Nanobody replacements against a bacterial DUF1476 domain-containing protein

The target is a bacterial DUF1476 domain-containing protein: MSSMRDRQEGFEKKYAMDEETKFKAMARRNKLLGLWAAEKLGKSGADADAYAKEVVRADFEEAGDEDVFRKVRGDFDAAGVAQTDIQIRGAMAELLITAVEQIKTS

The starting nanobody, numbered sequentially along its chain: EVQLVESGGGLVQPGGSLTLSCAASGFRFELSQMAWYRQAPGKKRELVAGVKTEYETIYMDSVKGRFTISRDNAKNSVYLQMNSLRAEDTAVYYCAARGYKTGATRYWGQGTLVTVSS

Here is the predicted structure of the unmutated complex.
């Protein structure tokens, strides 16, 4: 059932592909969310790319969706962008689906 | 047992280059975000560069364009290519790993010293 690698690392081998897809999709989703939010903030080109990296950086400090949500929420509040919490979380969900599709076709 | 072993540090002239390596074991490397931190004497440890996938990288502003982080999942290794080194890059450089799940423990290597001096 489990490989030596899975046993030594404390992970089940059969979860590697599902968890690997989750890991890759979450990472890609955070970049896509940053670009989406940059557009709402009126950013383009290099400025949009720079903002997307700020969103990705938020996730490096703490794992999970809440840090990236708080980053985008705070930036929208500071800029007066009229996106609601529901709209932001909706974008996060839709972009996760997009990210999964992109990982599967790569 | 989680192990992160840095290598590649040393003494280098300003403008020079070094490649740091970090060999990892004891965890699912392919499911972990990897990073390099550094700490100069009397300073707080700071994030230098991070990588989740080979296309999902971040850098602190002062190293952008000079440093490149990369990972090789087949070798369970992460690298930091440091070019155009400056005296202010002098520090102990630490490899760090953390899983992607909420609450995952961050693990640290013992560090490798980089000294940039004439």
């Amino acid at each position: 059932m489990s490989s030596m690698r899975d046993r030594q690392e404390g992970f089940e081998k059969k979860y590697a592909m599902d968890e690997e897809t989750k890991f890759k999709a979450m990472a890609r989703r955070n970049k896509l969310l940053g670009l989406w939010a940059a557009e709402k903030l009126g950013k383009s080109g290099a400025d949009a790319d720079a903002y997307a990296k700020e969103v990705v950086r938020a996730d490096f400090e703490e794992a999970g969706d809440e840090d990236v949500f708080r980053k985008v929420r705070g930036d929208f509040d500071a800029a007066g962008v009229a996106q609601t919490d529901i709209q932001i979380r909706g974008a996060m969900a839709e972009l996760l689906i997009t990210a999964v599709e992109q990982i599967k076709t790569s | 047992e989680v192990q992160l072993v840095e290598s590649g540090g040393g003494l280098v002239q300003p403008g020079g280059s070094l490649t740091l390596s970090c060999a990892a074991s004891g965890f699912r490397f392919e499911l972990s975000q990897m990073a390099w931190y550094r700490q100069a004497p009397g300073k707080k440890r700071e994030l230098v560069a991070g990588v989740k996938t080979e296309y999902e990288t971040i850098y602190m502003d002062s190293v952008k364009g000079r440093f490149t982080i990369s990972r090789d999942n087949a070798k369970n290794s992460v690298y930091l290519q440091m070019n155009s080194l400056r005296a202010e890059d002098t520090a102990v450089y630490y490899c760090a790993a953390r899983g992607y799940k909420t609450g995952a423990t961050r693990y640290w290597g013992q560090g490798t010293l980089v000294t940039v001096s004439s």

All structures and effects on binding come from computational prediction, not measurement.

The first design, L31V/T53Q, is predicted to strengthen binding and becomes the baseline. In CDR1, Val31 keeps leucine's contacts with target Glu19 and Glu20 and adds Phe23. In CDR2, Gln53 lies against target Lys24 as threonine does, but the longer side chain also hydrogen-bonds to its backbone. Either gain could be responsible.

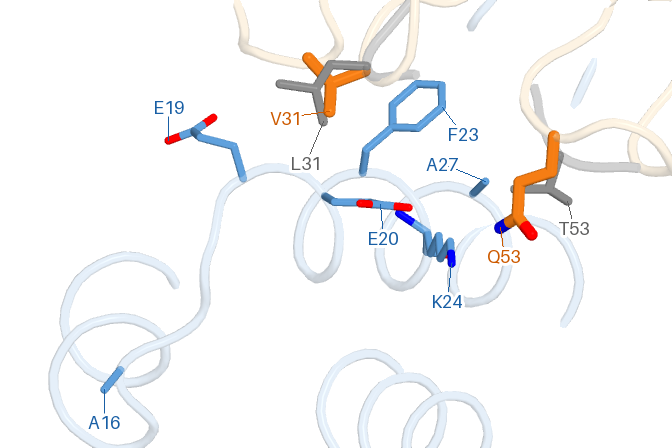
L31V/T53Q, with old side chains gray, new ones orange and target residues, including Glu19, Glu20, Phe23 and Lys24, blue. Here and below, any dashes link polar atoms that lie close in one sampled model; a bond that most other predictions lack is treated as absent in the text.

R28T/Q33K/T102G is expected to reduce affinity sharply and is dropped. In the baseline, Gln33 of CDR1 rests on target Phe60, while binder Arg28 and Thr102 only graze the target. The new complex cannot be modelled reliably, so position 33 is a suspect only because it has the closest contact.

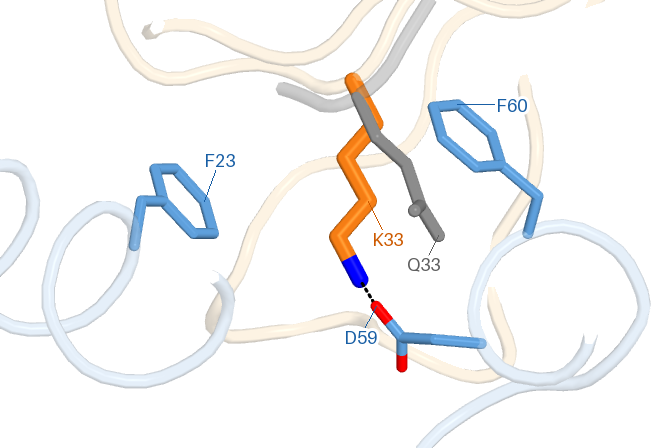
Q33K beside target Phe23, Asp59 and Phe60.

With E54D/K101R, predicted binding weakens greatly, and the baseline stands. Binder Glu54 has no stable contact, and Lys101 only brushes target Glu19 and Ala63. Both replacements preserve charge, yet no dependable binding mode emerges. The contacts do not explain this loss.

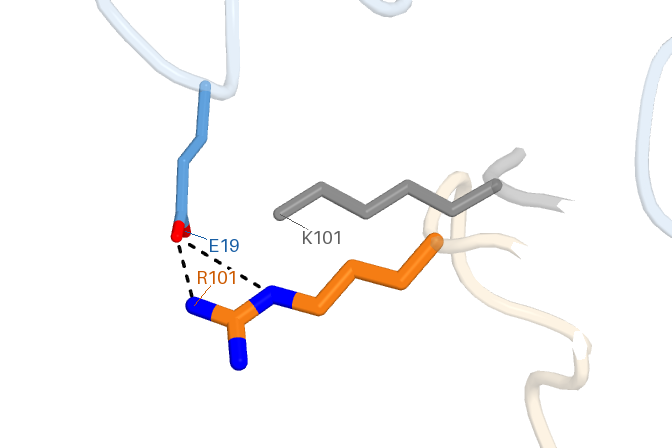
K101R near target Glu19.

V31A/R98I/K101R is predicted to weaken binding severely and is set aside. Arg98 in CDR3 hydrogen-bonds to the backbone of target Asp59 and Phe60 and lies against Glu62 and Ala63. An isoleucine side chain cannot make those bonds, and alanine offers less packing surface at binder position 31. These losses may matter in this baseline, but the new structure is too uncertain to tell.

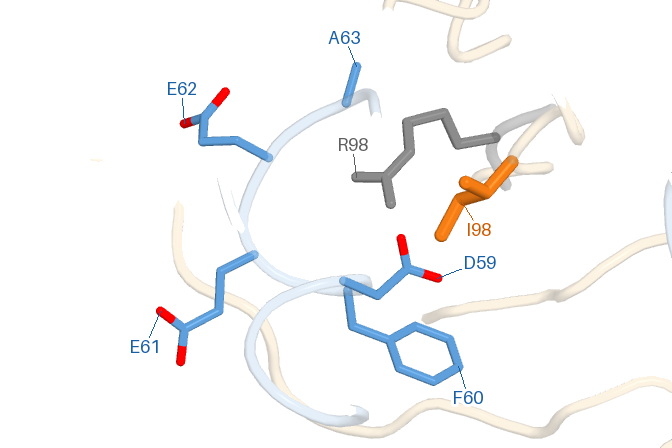
R98I alongside target Asp59 through Ala63.

A large drop in affinity is expected for I58E/R98H/G103V, which is also discarded. Glu58 puts a charge where the binder's isoleucine meets target Arg57 and Phe60, and His98 probably lacks the reach for arginine's backbone bonds. Val103 adds bulk near target Ala63. With no reliable placement of the nanobody, any of these could be at fault.

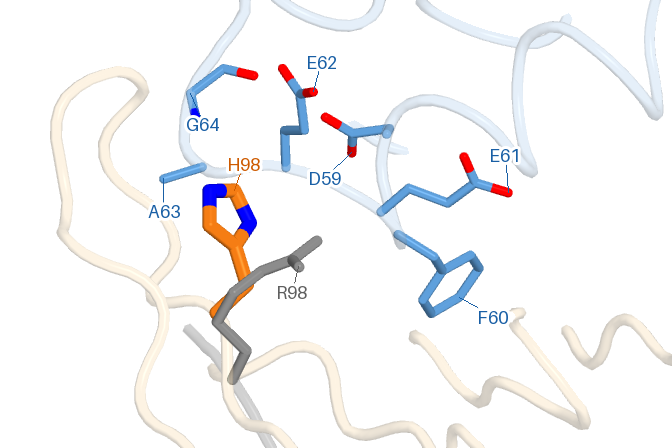
R98H alongside target Asp59 through Gly64.

Q33K/Q53P/T102G is predicted to bind far more weakly, leaving the baseline in place. Proline cannot donate the hydrogen bond that binder Gln53 makes to target Lys24, and Lys33 brings a charge near target Phe60. The structure is again uncertain, and because Q33K/T102G also appears in an earlier loss, proline need not be the cause.

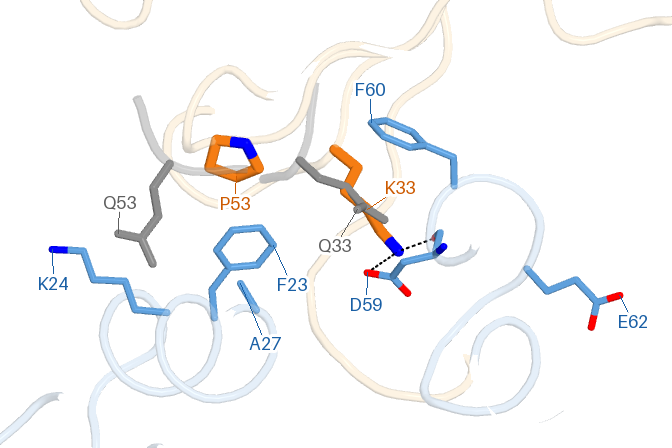
Q33K/Q53P with target Phe23, Lys24, Asp59 and Phe60.

The pair Q33K/K101R is expected to reduce affinity greatly and is not kept. No trustworthy complex shows the new contacts. One possibility is that Lys33 crowds or repels binder Lys52, which pairs with target Asp59 in the starting design, although the effect of K101R cannot be separated.

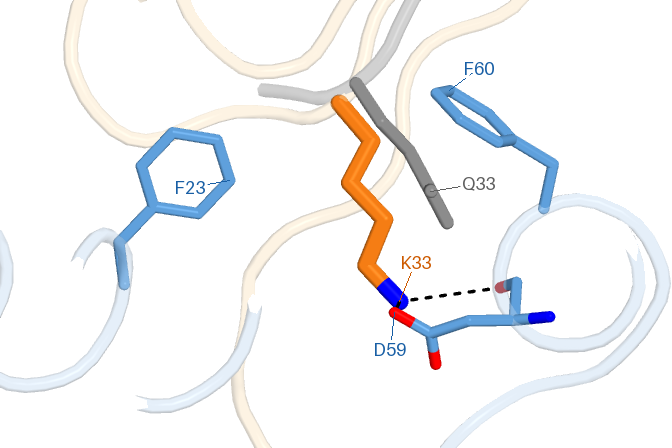
Q33K near target Phe23, Asp59 and Phe60.

V31A/Q33K/K52T is expected to enhance affinity, and all three replacements carry forward. Lys33 takes over the salt bridge from Lys52 to target Asp59, bonds to that residue's backbone, and lies against Phe23 and Phe60. The smaller Thr52 still touches Phe60, while Ala31 retains only target Glu20. Binder Ala35 now meets Phe60 and binder Glu54 pairs with target Arg28, though binder Arg106 loses a backbone bond.

Every design with lysine at both 33 and 52 fares badly. This suggests that the site around target Asp59 suits one lysine from these two positions, although V31A may also contribute here.

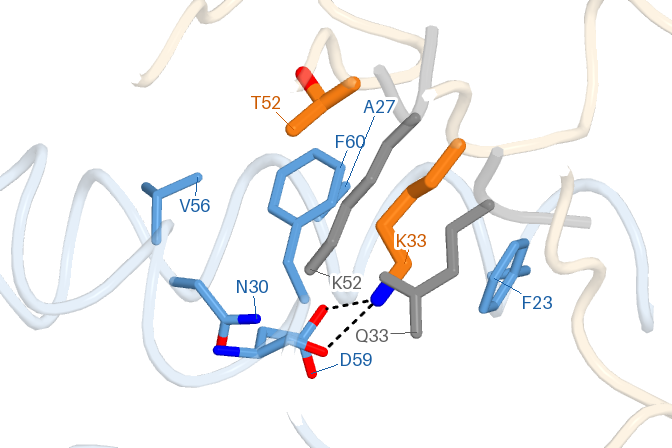
Q33K/K52T with target Phe23, Ala27, Asp59 and Phe60.

K33R/E54D/T57L leaves predicted affinity about the same and is not adopted. Arg33 preserves the salt bridge to target Asp59 and the contacts with both phenylalanines. The shorter Asp54 still pairs with target Arg28 but gives up Lys24. Binder position 57 bonds to target Lys53 through its own backbone, which may explain why leucine fits there.

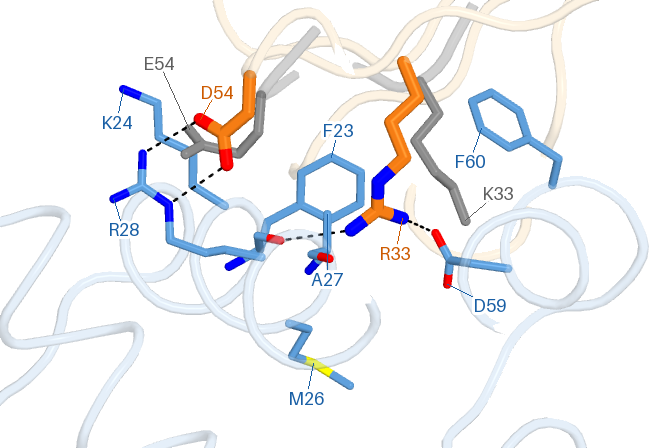
K33R/E54D with target Phe23, Lys24, Arg28, Asp59 and Phe60.

Little change in binding is predicted for R28T/Q53P/T57A, so the baseline remains. Binder Thr28 touches target Glu20 without arginine's salt bridge, Pro53 trades a backbone bond and packing at target Phe23 for contact with Ala27, and Ala57 keeps its backbone bond. New packing by binder Ala31, Tyr100 and Lys101 may offset the losses.

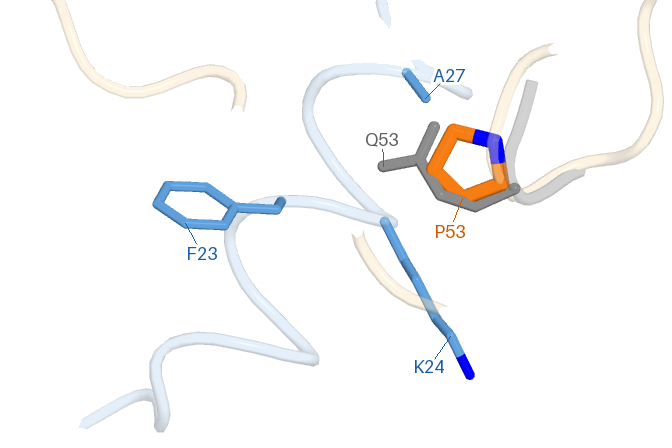
Q53P beside target Phe23, Lys24 and Ala27.

I58V alone is predicted to strengthen binding and joins the baseline. Valine keeps this CDR2 position against target Val56, Arg57 and Phe60 while releasing Lys53, and framework Leu47 gains contact with Arg57. Removing one carbon may let the two surfaces settle closer together.

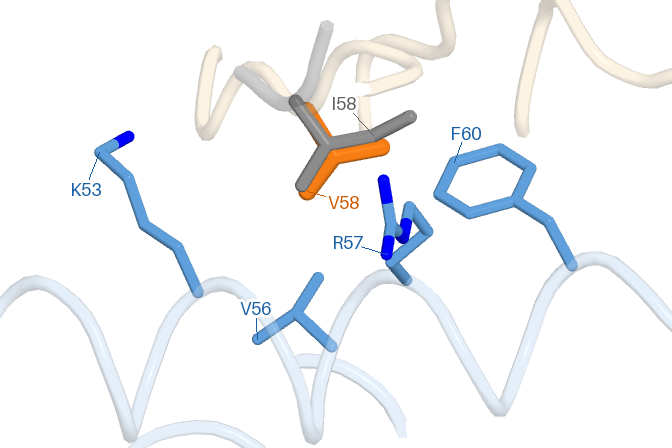
I58V with target Lys53, Val56, Arg57 and Phe60.

K33H/E56K/G99Y is expected to reduce affinity steeply and is rejected. His33 still touches target Phe23 and Phe60 but loses the Asp59 salt bridge. Binder Glu56 pairs with target Lys31 and Lys53, whereas Lys56 sets a like charge beside Lys31. Tyr99, like glycine, hardly reaches target Phe23, so the two electrostatic changes are the likelier causes.

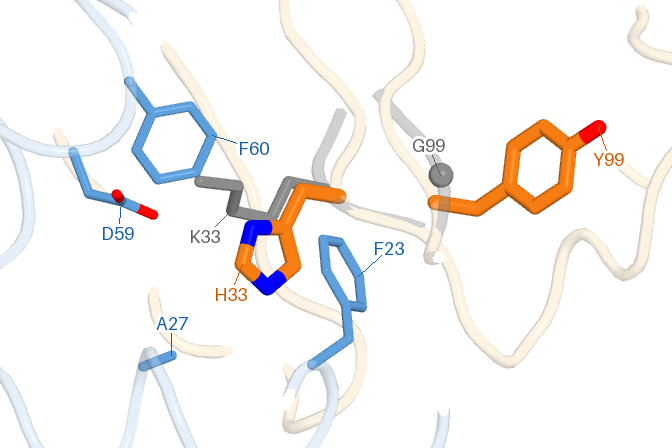
K33H/G99Y with target Phe23, Ala27, Asp59 and Phe60.

For E56L/G99T/K101R, the prediction is stronger binding, making this design the baseline. Leu56 exchanges two salt bridges for packing against target Lys31, Lys53 and Val56. Lysine has a long hydrocarbon stem, so this charged patch can also accommodate a nonpolar partner. Thr99 only skims target Phe23 and Arg101 has no lasting contact, which points to Leu56 without isolating it. K101R, previously seen only in large losses, is tolerated in this setting.

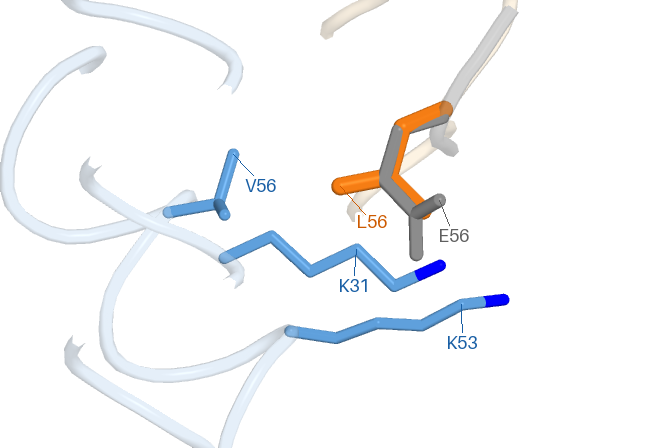
E56L among target Lys31, Lys53 and Val56.

Y100F makes no appreciable difference to expected affinity, and tyrosine stays. Phenylalanine in this CDR3 position keeps the contacts with target Glu19, Glu20 and Phe23 and adds Ala16. The hydroxyl therefore appears dispensable.

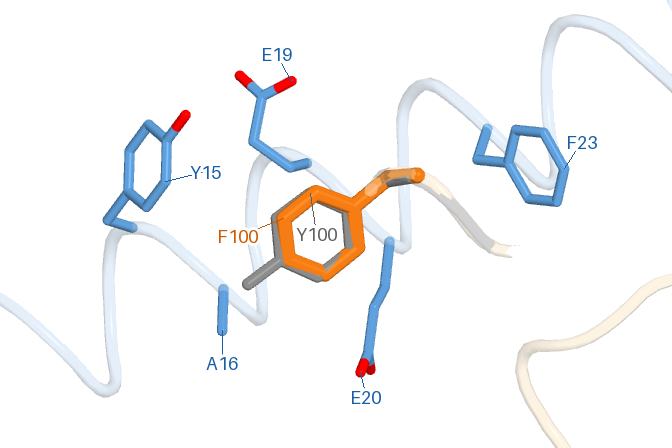
Y100F with target Ala16, Glu19, Glu20 and Phe23.

Predicted binding is essentially unchanged by R98I/T99L, which is not carried forward. Ile98 gives up arginine's salt bridge and backbone bond to target Asp59 but gains nonpolar contact with Phe60, while Leu99 remains peripheral. R98I is part of a severe loss earlier on. Its tolerance here may reflect Lys33 and the other retained replacements, or the different changes accompanying it.

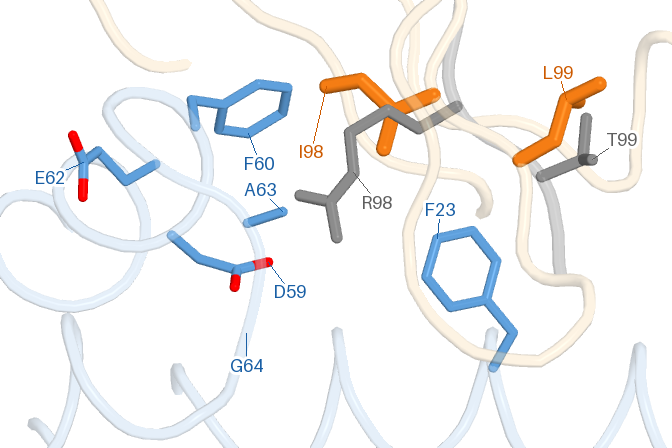
R98I/T99L with target Phe23, Asp59, Phe60 and Ala63.

G50M is predicted to weaken binding greatly, so glycine is retained. Methionine at this CDR2 position packs against target Val56 and Phe60, where glycine makes almost no contact. However, framework Tyr37 loses its hydrogen bond to the Phe60 backbone, Leu47 loses Phe60, and Thr52 loses target Ala27. The added bulk probably displaces Phe60 from its seat, despite creating new contacts.

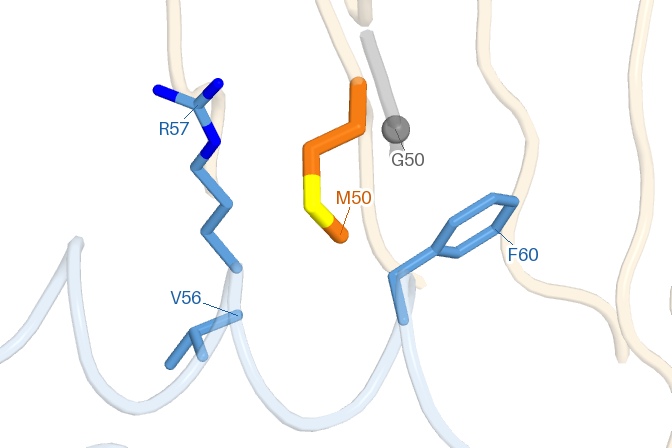
G50M beside target Val56, Arg57 and Phe60.

The best design overall carries L31A/Q33K/K52T/T53Q/E56L/I58V/G99T/K101R. Its interface is modelled with confidence, and it is predicted to bind far more strongly than the starting nanobody.

Its sequence is: EVQLVESGGGLVQPGGSLTLSCAASGFRFEASKMAWYRQAPGKKRELVAGVTQEYLTVYMDSVKGRFTISRDNAKNSVYLQMNSLRAEDTAVYYCAARTYRTGATRYWGQGTLVTVSS

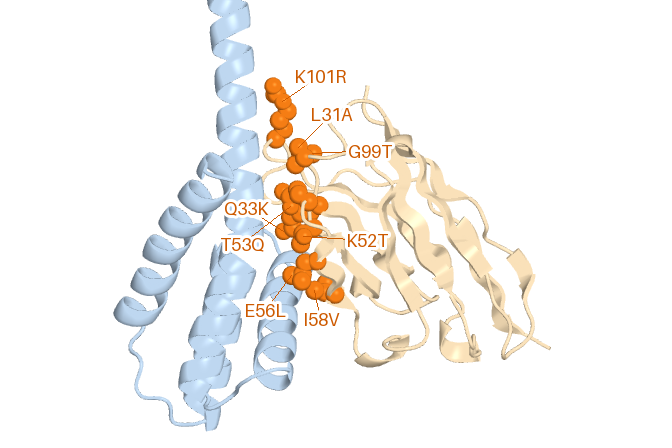
The final complex, with the target pale blue, the binder pale orange and side chains that differ from the start as orange spheres.

The predictions favor a binder that surrounds target Phe60 without crowding it. Binder Ala35, Leu47, Thr52 and Val58 supply the packing, Gly50 leaves room, and Tyr37 and Arg106 bond to its backbone. They also favor a long positive side chain at binder position 33, lysine or arginine, to pair with target Asp59, together with a small residue at 52. Leucine at binder position 56 suits the patch formed by target Lys31, Lys53 and Val56. An acid at binder position 54 pairs with target Arg28, and an aromatic ring at 100 covers target Glu19, Glu20 and Phe23.

Binder positions 28, 53, 57 and 98 accept alternatives in the later baselines. The predictions argue against bulk at 50 and, less directly because the replacements come in groups, against lysines at both 33 and 52, histidine at 33, a positive charge at 56 and an acid at 58.